The target is the pentacotripeptide-repeat region of a PRORP domain-containing protein from Saliceae: MDEAKELLSQMSEKELTPNTVTYNTLMHGMCQVRRLHEAQKFFKGMCSSGPLPNLMTYSIMLDGLCKHGHLDEALQLLKAMQERKIEADIILHTILIEGMFIAGKLEVAKELFSKLFTDGIQPTVQTYTVMIKGLLKEGLSDEAFKLFRKMEDDGFLLNSCSYNVIIQGFLQNHDSTTAVQLIDEMVGKRFSADSSTFQMLLDLESNDEIISRFLRGSSQHRKMK

Our starting binder is a nanobody: QVQLQESGGGLVQAGGSLRLSCAASGNIDRSSIMGWYRQAPGKEREFVAGISWSGLTFYADSVKGRFTISRDNAKNTVYLQMNSLKPEDTAVYYCAVKVFGSRGSGSGFDYWGQGTQVTVSS

Predicted structure:
Amino acid sequence: MDEAKELLSQMSEKELTPNTVTYNTLMHGMCQVRRLHEAQKFFKGMCSSGPLPNLMTYSIMLDGLCKHGHLDEALQLLKAMQERKIEADIILHTILIEGMFIAGKLEVAKELFSKLFTDGIQPTVQTYTVMIKGLLKEGLSDEAFKLFRKMEDDGFLLNSCSYNVIIQGFLQNHDSTTAVQLIDEMVGKRFSADSSTFQMLLDLESNDEIISRFLRGSSQHRKMK
Amino acid sequence: QVQLQESGGGLVQAGGSLRLSCAASGNIDRSSIMGWYRQAPGKEREFVAGISWSGLTFYADSVKGRFTISRDNAKNTVYLQMNSLKPEDTAVYYCAVKVFGSRGSGSGFDYWGQGTQVTVSS
């Protein structure tokens, strides 16, 4: 906050005018350190006397509002964006899908994802990951797994982060069979489990026979291949 | 009662390598998971690497590709090969063991070593 104010003051002293990129950078930084209210103030200042908001501006603010549980404000902002005829891209659609899951709006999230295909908008790995996490949070393990396989069948290249997030979702949903299967697949692709996945396995080992047998290696290293 | 003895710490230049060892003694034939944690001054203890009895390995993102964990089940010894060391790797490194079926609390590990100092100079 103080650094952002100092930067704007320095620009004013040097007769520099902050542009859209300057505002976007500051608002993104504020959202990252959980200073959403200050980011909202900057956005309002931008709209009233600053440069025009662009798609990135709305994406930063919508993401911040959704992640902090401010769905009503996010929907108002989305309406304002639509009135300006600014078209959403896949990044913004993914932000909105995640926002609906955070707000507990499962069916709306599913409708938004489905609409991507109707509108000819190609999902990304992040889009699929958000959907799979959301389905698992709602206890829909079978749907989440089918969607994971569809993502692979469609040729998307998963990374270590995506594998770990998805595996953690299955562990949290008490689907240890699927979780250990995916750990084997991840390792076979030369990715490794991260610290969060490791901690979940540690916590479960004493009370979950599938996890315990997996960690004990009674089927040996070769059987895991 | 399990006793853990770390060795292999020391002072090394940035870009250098060290190999840590941790020998577990006592009633340890059933160790399910062995691991390494580290704690820099003024920071919380953080996970570095872990390895299950079956050989499944786990790494923190900050060390992936530079550190390699391995274990010798016959000797109940875990190793941490640390390559391409950076000044931010400077910490006390702790060995830890979880035995099968134990109900570790928030940390999940039953036994901890006393730690070995690793210092990476720039």

We number residues sequentially along each chain, without an antibody scheme. The site is largely helical, with a greasy surface formed by target Phe198, Leu201, Leu202, Phe214 and Leu215, and charges nearby at Glu205 and Arg216. The nanobody meets it with all three CDRs and some framework. Every structure and every effect on binding here is computed rather than measured. Each candidate is compared with the template, our best design so far.

## Candidate 1

Owing to Phe58Tyr/Ser102Thr, the predicted complex weakens greatly. In the template, binder Phe58 in CDR2 rests against target Ala193, Phe198 and Leu201, while Ser102 in CDR3 only grazes Glu205 and Ser206. Burying a hydroxyl in that nonpolar patch could be costly, but we have no reliable pose and cannot separate the mutations.

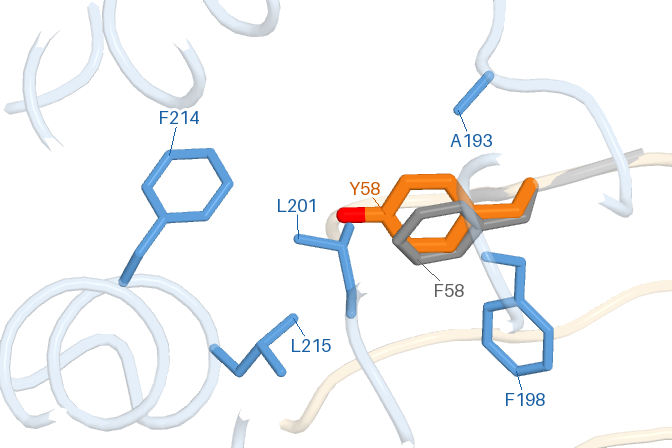
Phe58Tyr overlaid on the template pose near Ala193, Phe198 and Leu201, with the old side chain gray, the new one orange and target residues blue. Here and below, any dashes link polar atoms that lie close in one sampled model; the text counts only contacts that most of the models share.

## Candidate 2

With Phe100Arg in place, the binder is predicted to fall far behind the template. The CDR3 phenylalanine lies against target Arg216, so an arginine may trade packing for charge repulsion. No dependable pose emerges to check this.

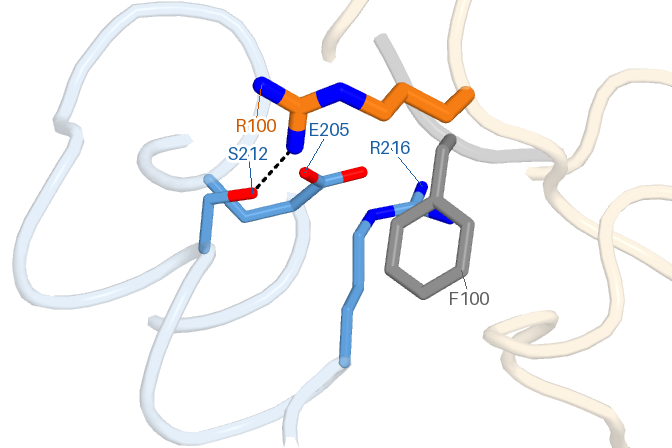
Phe100Arg beside target Glu205, Ser212 and Arg216.

## Candidate 3

The Ser32Asp/Phe109Asn pair sharply reduces predicted affinity. Binder Ser32 in CDR1 hardly reaches the target, whereas Phe109 in CDR3 covers target Phe198 and Leu202. Losing that hydrophobic cover is the likelier cause, though the pose is uncertain and Asp32 may contribute.

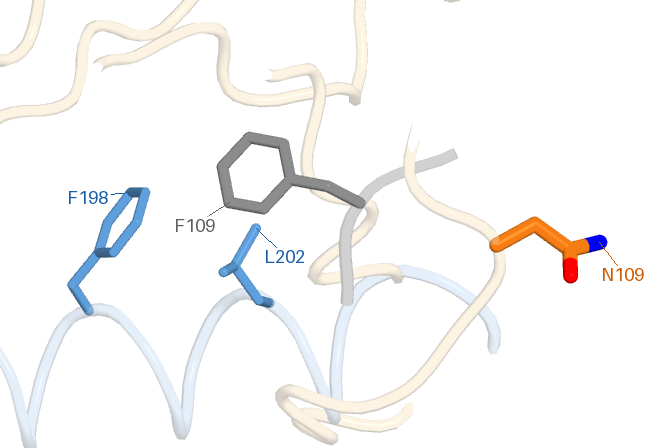
Phe109Asn overlaid on the template pose near target Phe198 and Leu202.

## Candidate 4

Owing to Phe100Leu, the modelled complex strengthens. Where the ring rested on target Arg216, leucine also reaches Glu205 and Leu215, suggesting that a smaller, branched side chain fits better. The gain comes despite lost packing at binder Ile33 and Ser52, a lost backbone bond at Ser54, and binder Asp61 nearing target Asp194. This becomes the template.

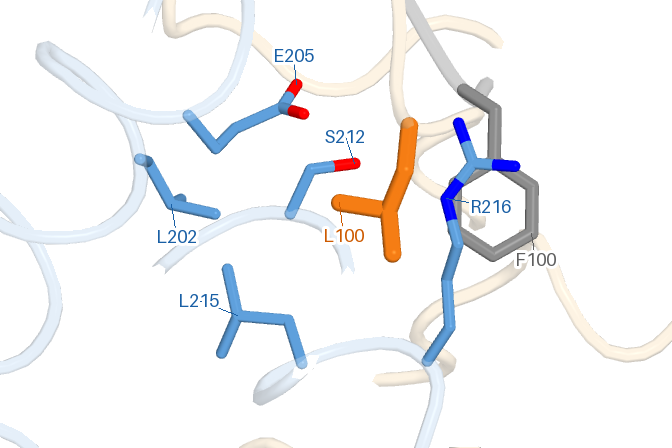
Phe100Leu among target Glu205, Leu215 and Arg216.

## Candidate 5

With Arg30Gln/Tyr59Asp in place, the binder is expected to roughly match the template. Position 30 in CDR1 only brushes target Arg216 either way. In CDR2, Asp59 keeps the backbone hydrogen bond to target Ala193 and adds a bond to Ser192, with no evident benefit. We keep the template.

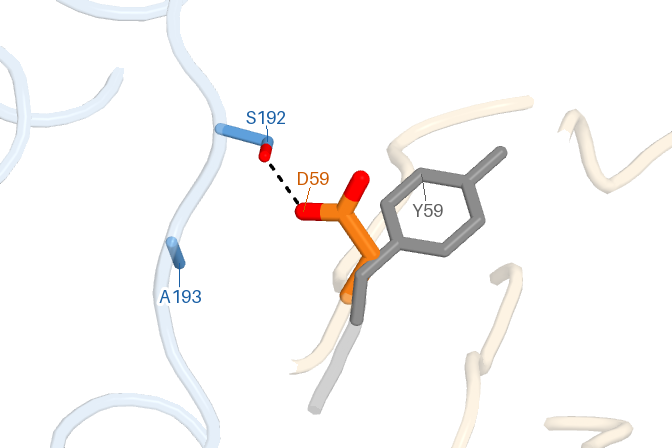
Tyr59Asp beside target Ser192 and Ala193.

## Candidate 6

The Leu56Phe/Tyr59Met pair lowers predicted affinity. In CDR2, Phe56 extends leucine's contact with target Phe214 to Ile183 and Val187. Met59 keeps the Ala193 bond and leans on Ser192. The added contacts do not explain the decline, and we drop both mutations.

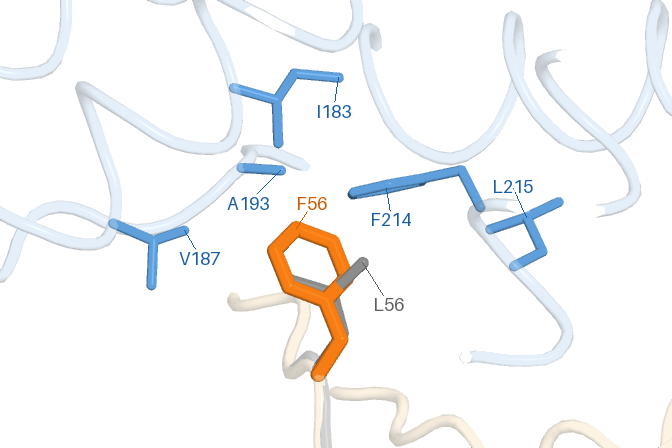
Leu56Phe near target Ile183, Val187 and Phe214.

## Candidate 7

Owing to Ser31Tyr/Phe58Ile, the computed complex becomes much weaker, with no trustworthy pose. We remove the CDR1 serine that hydrogen-bonds to target Arg216, and the ring lying on Ala193, Phe198 and Leu201. Isoleucine may fill that patch poorly, but the bulky Tyr31 could also be responsible.

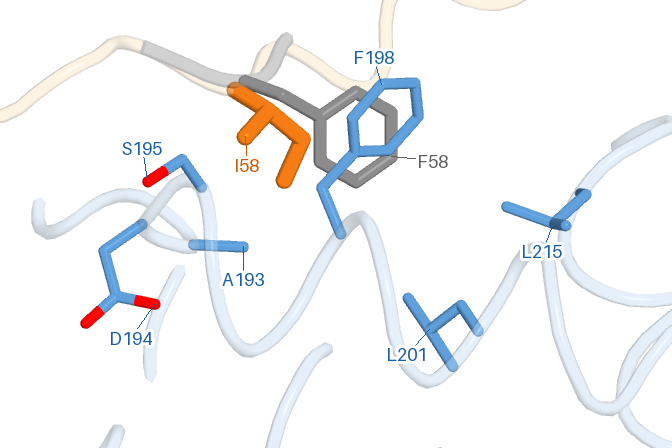
Phe58Ile overlaid on the template pose near target Ala193, Phe198 and Leu201.

## Candidate 8

With Ser31Glu/Tyr59Lys in place, the binder is predicted to underperform the template. Glu31 replaces serine's hydrogen bond to target Arg216 with a salt bridge and also bonds to Ser212. Lys59, however, loses the backbone pairing with target Ala193 and makes a backbone bond to Ser195 instead. That lost pairing may outweigh the new bridge.

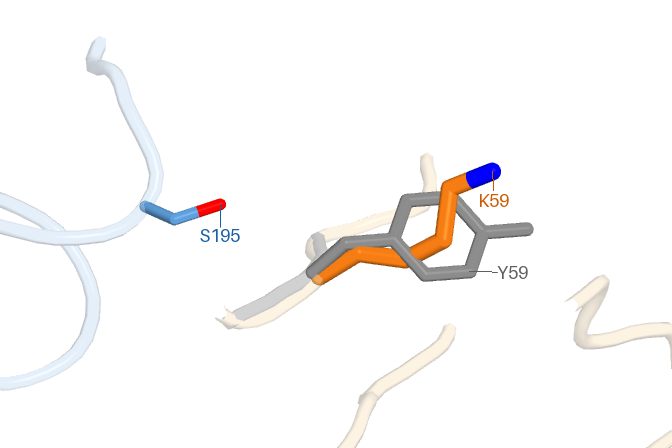
Tyr59Lys near target Ser195, with the template overlaid on the new pose.

## Candidate 9

The Leu100Tyr/Ser107Asn pair greatly reduces expected affinity. Tyrosine puts a large ring where leucine fits among target Glu205, Leu215 and Arg216, while asparagine replaces a CDR3 serine bonded to target Asp203. Crowding at either position is plausible, but the pose is too uncertain to tell.

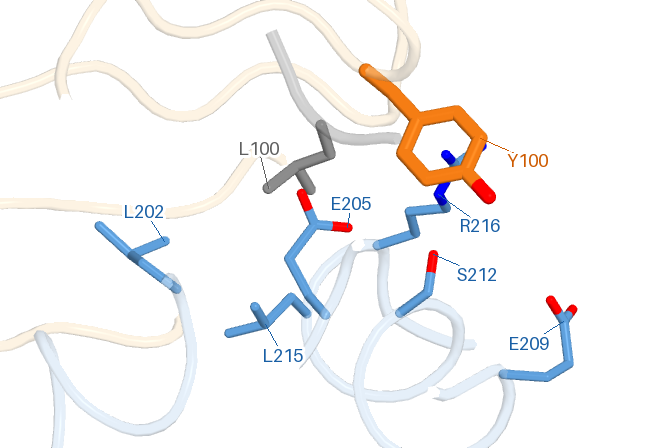
Leu100Tyr overlaid on the template pose near target Glu205, Leu215 and Arg216.

## Candidate 10

Owing to Trp53Glu/Val99Ile, the predicted complex strengthens. Trp53 in CDR2 scarcely meets target Arg216, whereas Glu53 lies against it and pairs backbones with Leu215. An acid plausibly suits this basic neighbourhood. Ile99 in CDR3 just reaches target Glu205, where valine had no stable contact.

The pose also shifts: binder Ile33 and Ser52 regain their packing on Leu202 and Leu215, and Asp61 no longer crowds target Asp194. We cannot divide the credit, and both mutations enter the template.

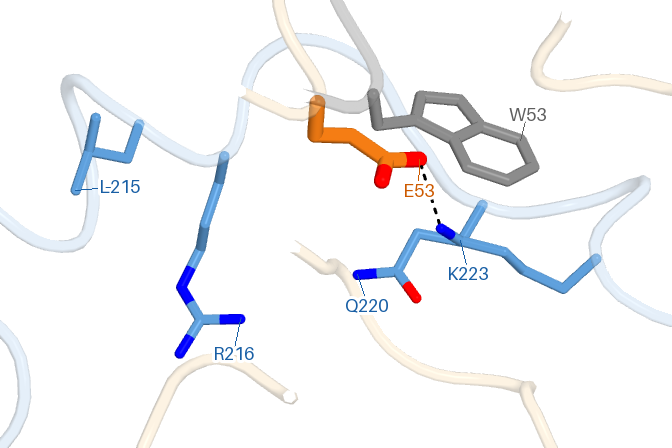
Trp53Glu near target Leu215 and Arg216.

## Candidate 11

With Ser107Thr in place, the binder's predicted affinity is on par with the template's. Serine now only skims target Gln199 and Leu202, and threonine settles against Asp203. The extra methyl seems tolerated but unrewarded, so serine stays.

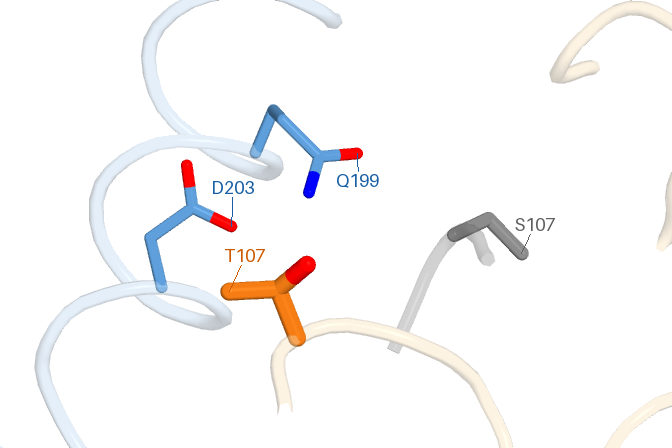
Ser107Thr near target Gln199 and Asp203, with the template overlaid on the new pose.

## Candidate 12

The Asp29Asn/Ser31Glu pair is about neutral for predicted affinity. In CDR1, Asn29 gives up a faint contact with target Lys223, while Glu31 keeps serine's packing on Arg216 and adds a salt bridge. These effects may cancel, or both may be small. The template stands.

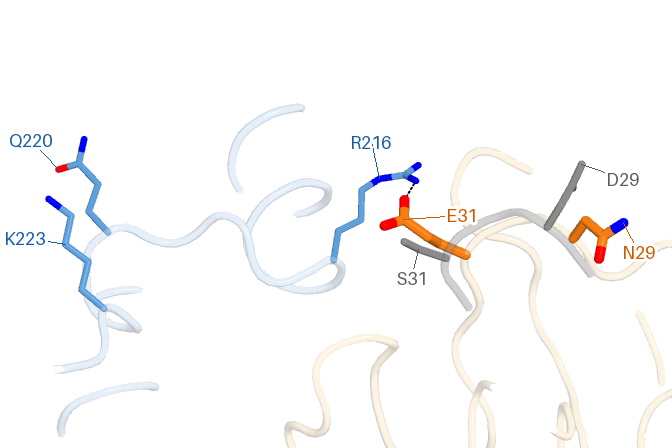
Ser31Glu and Asp29Asn near target Arg216, Gln220 and Lys223.

## Candidate 13

Owing to Ser52Asp/Ile99Phe, the modelled complex weakens severely. In CDR2, Asp52 trades serine's packing on target Leu215 for a salt bridge with Arg222, and Phe99 finds no lasting contact. The binder shifts, losing its Ile33 contact with Leu202 and Glu53 backbone bond to Leu215. A charge may be unwelcome against Leu215, although the larger Phe99 could also drive the movement.

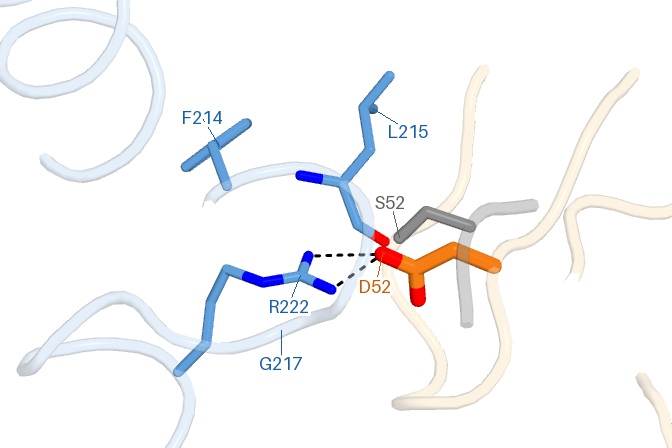
Ser52Asp near target Phe214, Leu215 and Arg222.

## Candidate 14

With Gly50Arg in place, the binder is expected to trail the template by a wide margin. This CDR2 glycine sits just within reach of target Phe198. There is probably no room for a long, charged side chain, though we get no credible pose to confirm it.

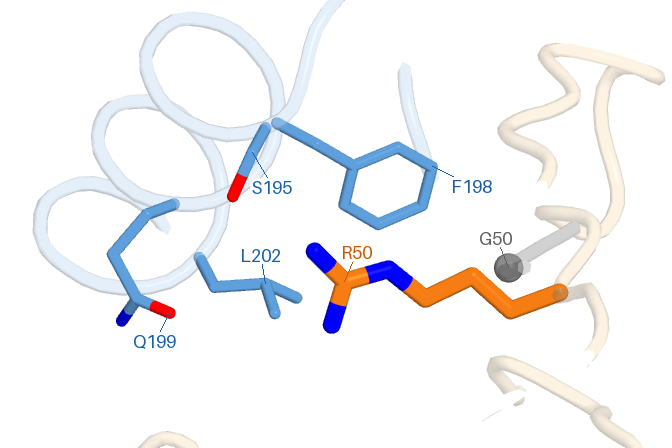
Gly50Arg near target Ser195, Phe198 and Leu202.

## Candidate 15

The Ser31Glu mutation alone leaves predicted affinity essentially unchanged. Glutamate again adds a salt bridge to the packing on target Arg216, but binder Glu53 loses its backbone bond to Leu215. The bridge brings no net gain, so we retain serine.

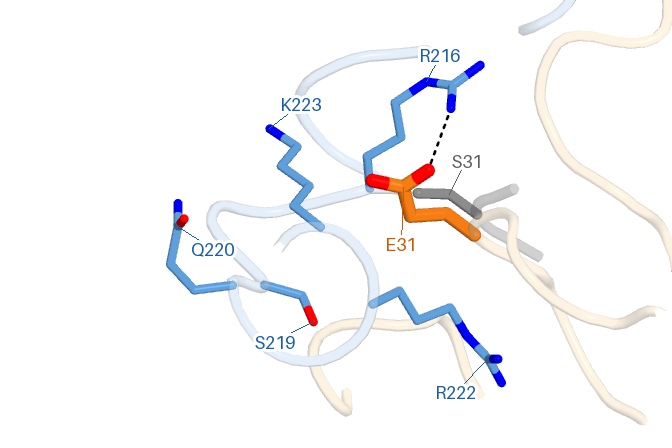
Ser31Glu near target Arg216, Ser219 and Arg222.

## Candidate 16

Owing to Ser52Ala/Phe109Leu, the computed complex strengthens. Ala52 keeps the contact with target Leu215, and shedding a hydroxyl may suit that nonpolar neighbour. Leu109 stays on target Leu202 but gives up Phe198. The contacts alone do not explain the gain or assign it to either mutation. We carry both forward.

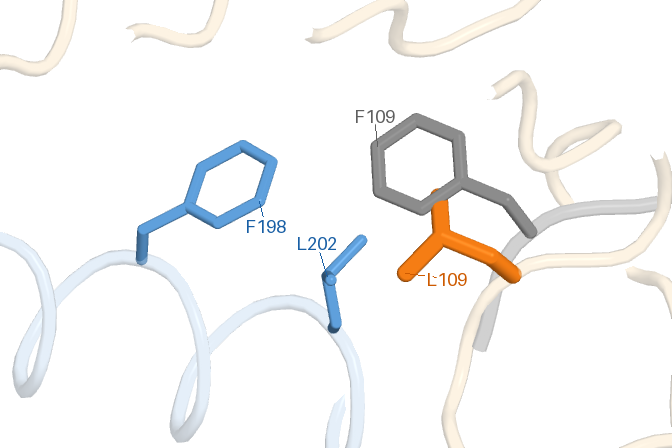
Phe109Leu beside target Phe198 and Leu202.

## What the predictions favor

Our best design carries Ser52Ala/Trp53Glu/Val99Ile/Phe100Leu/Phe109Leu and is predicted to bind far better than the starting nanobody, with a confidently modelled interface.

Its sequence is: QVQLQESGGGLVQAGGSLRLSCAASGNIDRSSIMGWYRQAPGKEREFVAGIAESGLTFYADSVKGRFTISRDNAKNTVYLQMNSLKPEDTAVYYCAVKILGSRGSGSGLDYWGQGTQVTVSS

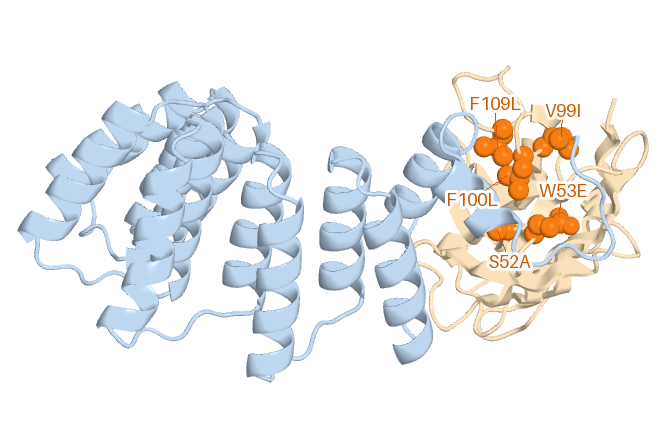
The whole final complex, with the target pale blue, the binder pale orange and side chains that differ from the start as orange spheres.

The predictions favor close nonpolar cover of the target's helices. Binder Ile33, Phe47 and Phe58 gather around target Phe198, Leu56 meets Ile183 and Phe214, and Leu109 covers Leu202. Around target Leu215, they favor compact side chains: leucine at 100 and, as part of a pair, alanine at 52.

Polar contacts complete the interface. Binder Lys98 bridges to target Glu205, and Glu53, in the final pose, to Arg222. Backbone bonds tie binder residues 53 and 54 to Leu215, and 59 to Ala193.

The clearest things to avoid are arginines at binder positions 50 and 100. Replacing Phe58, or introducing Asp52, Phe56, Tyr100 or Asn109, also looks risky, though each was tested only alongside another mutation. An extra salt bridge or a wider contact does not by itself improve predicted binding, especially when existing packing or backbone bonds are lost.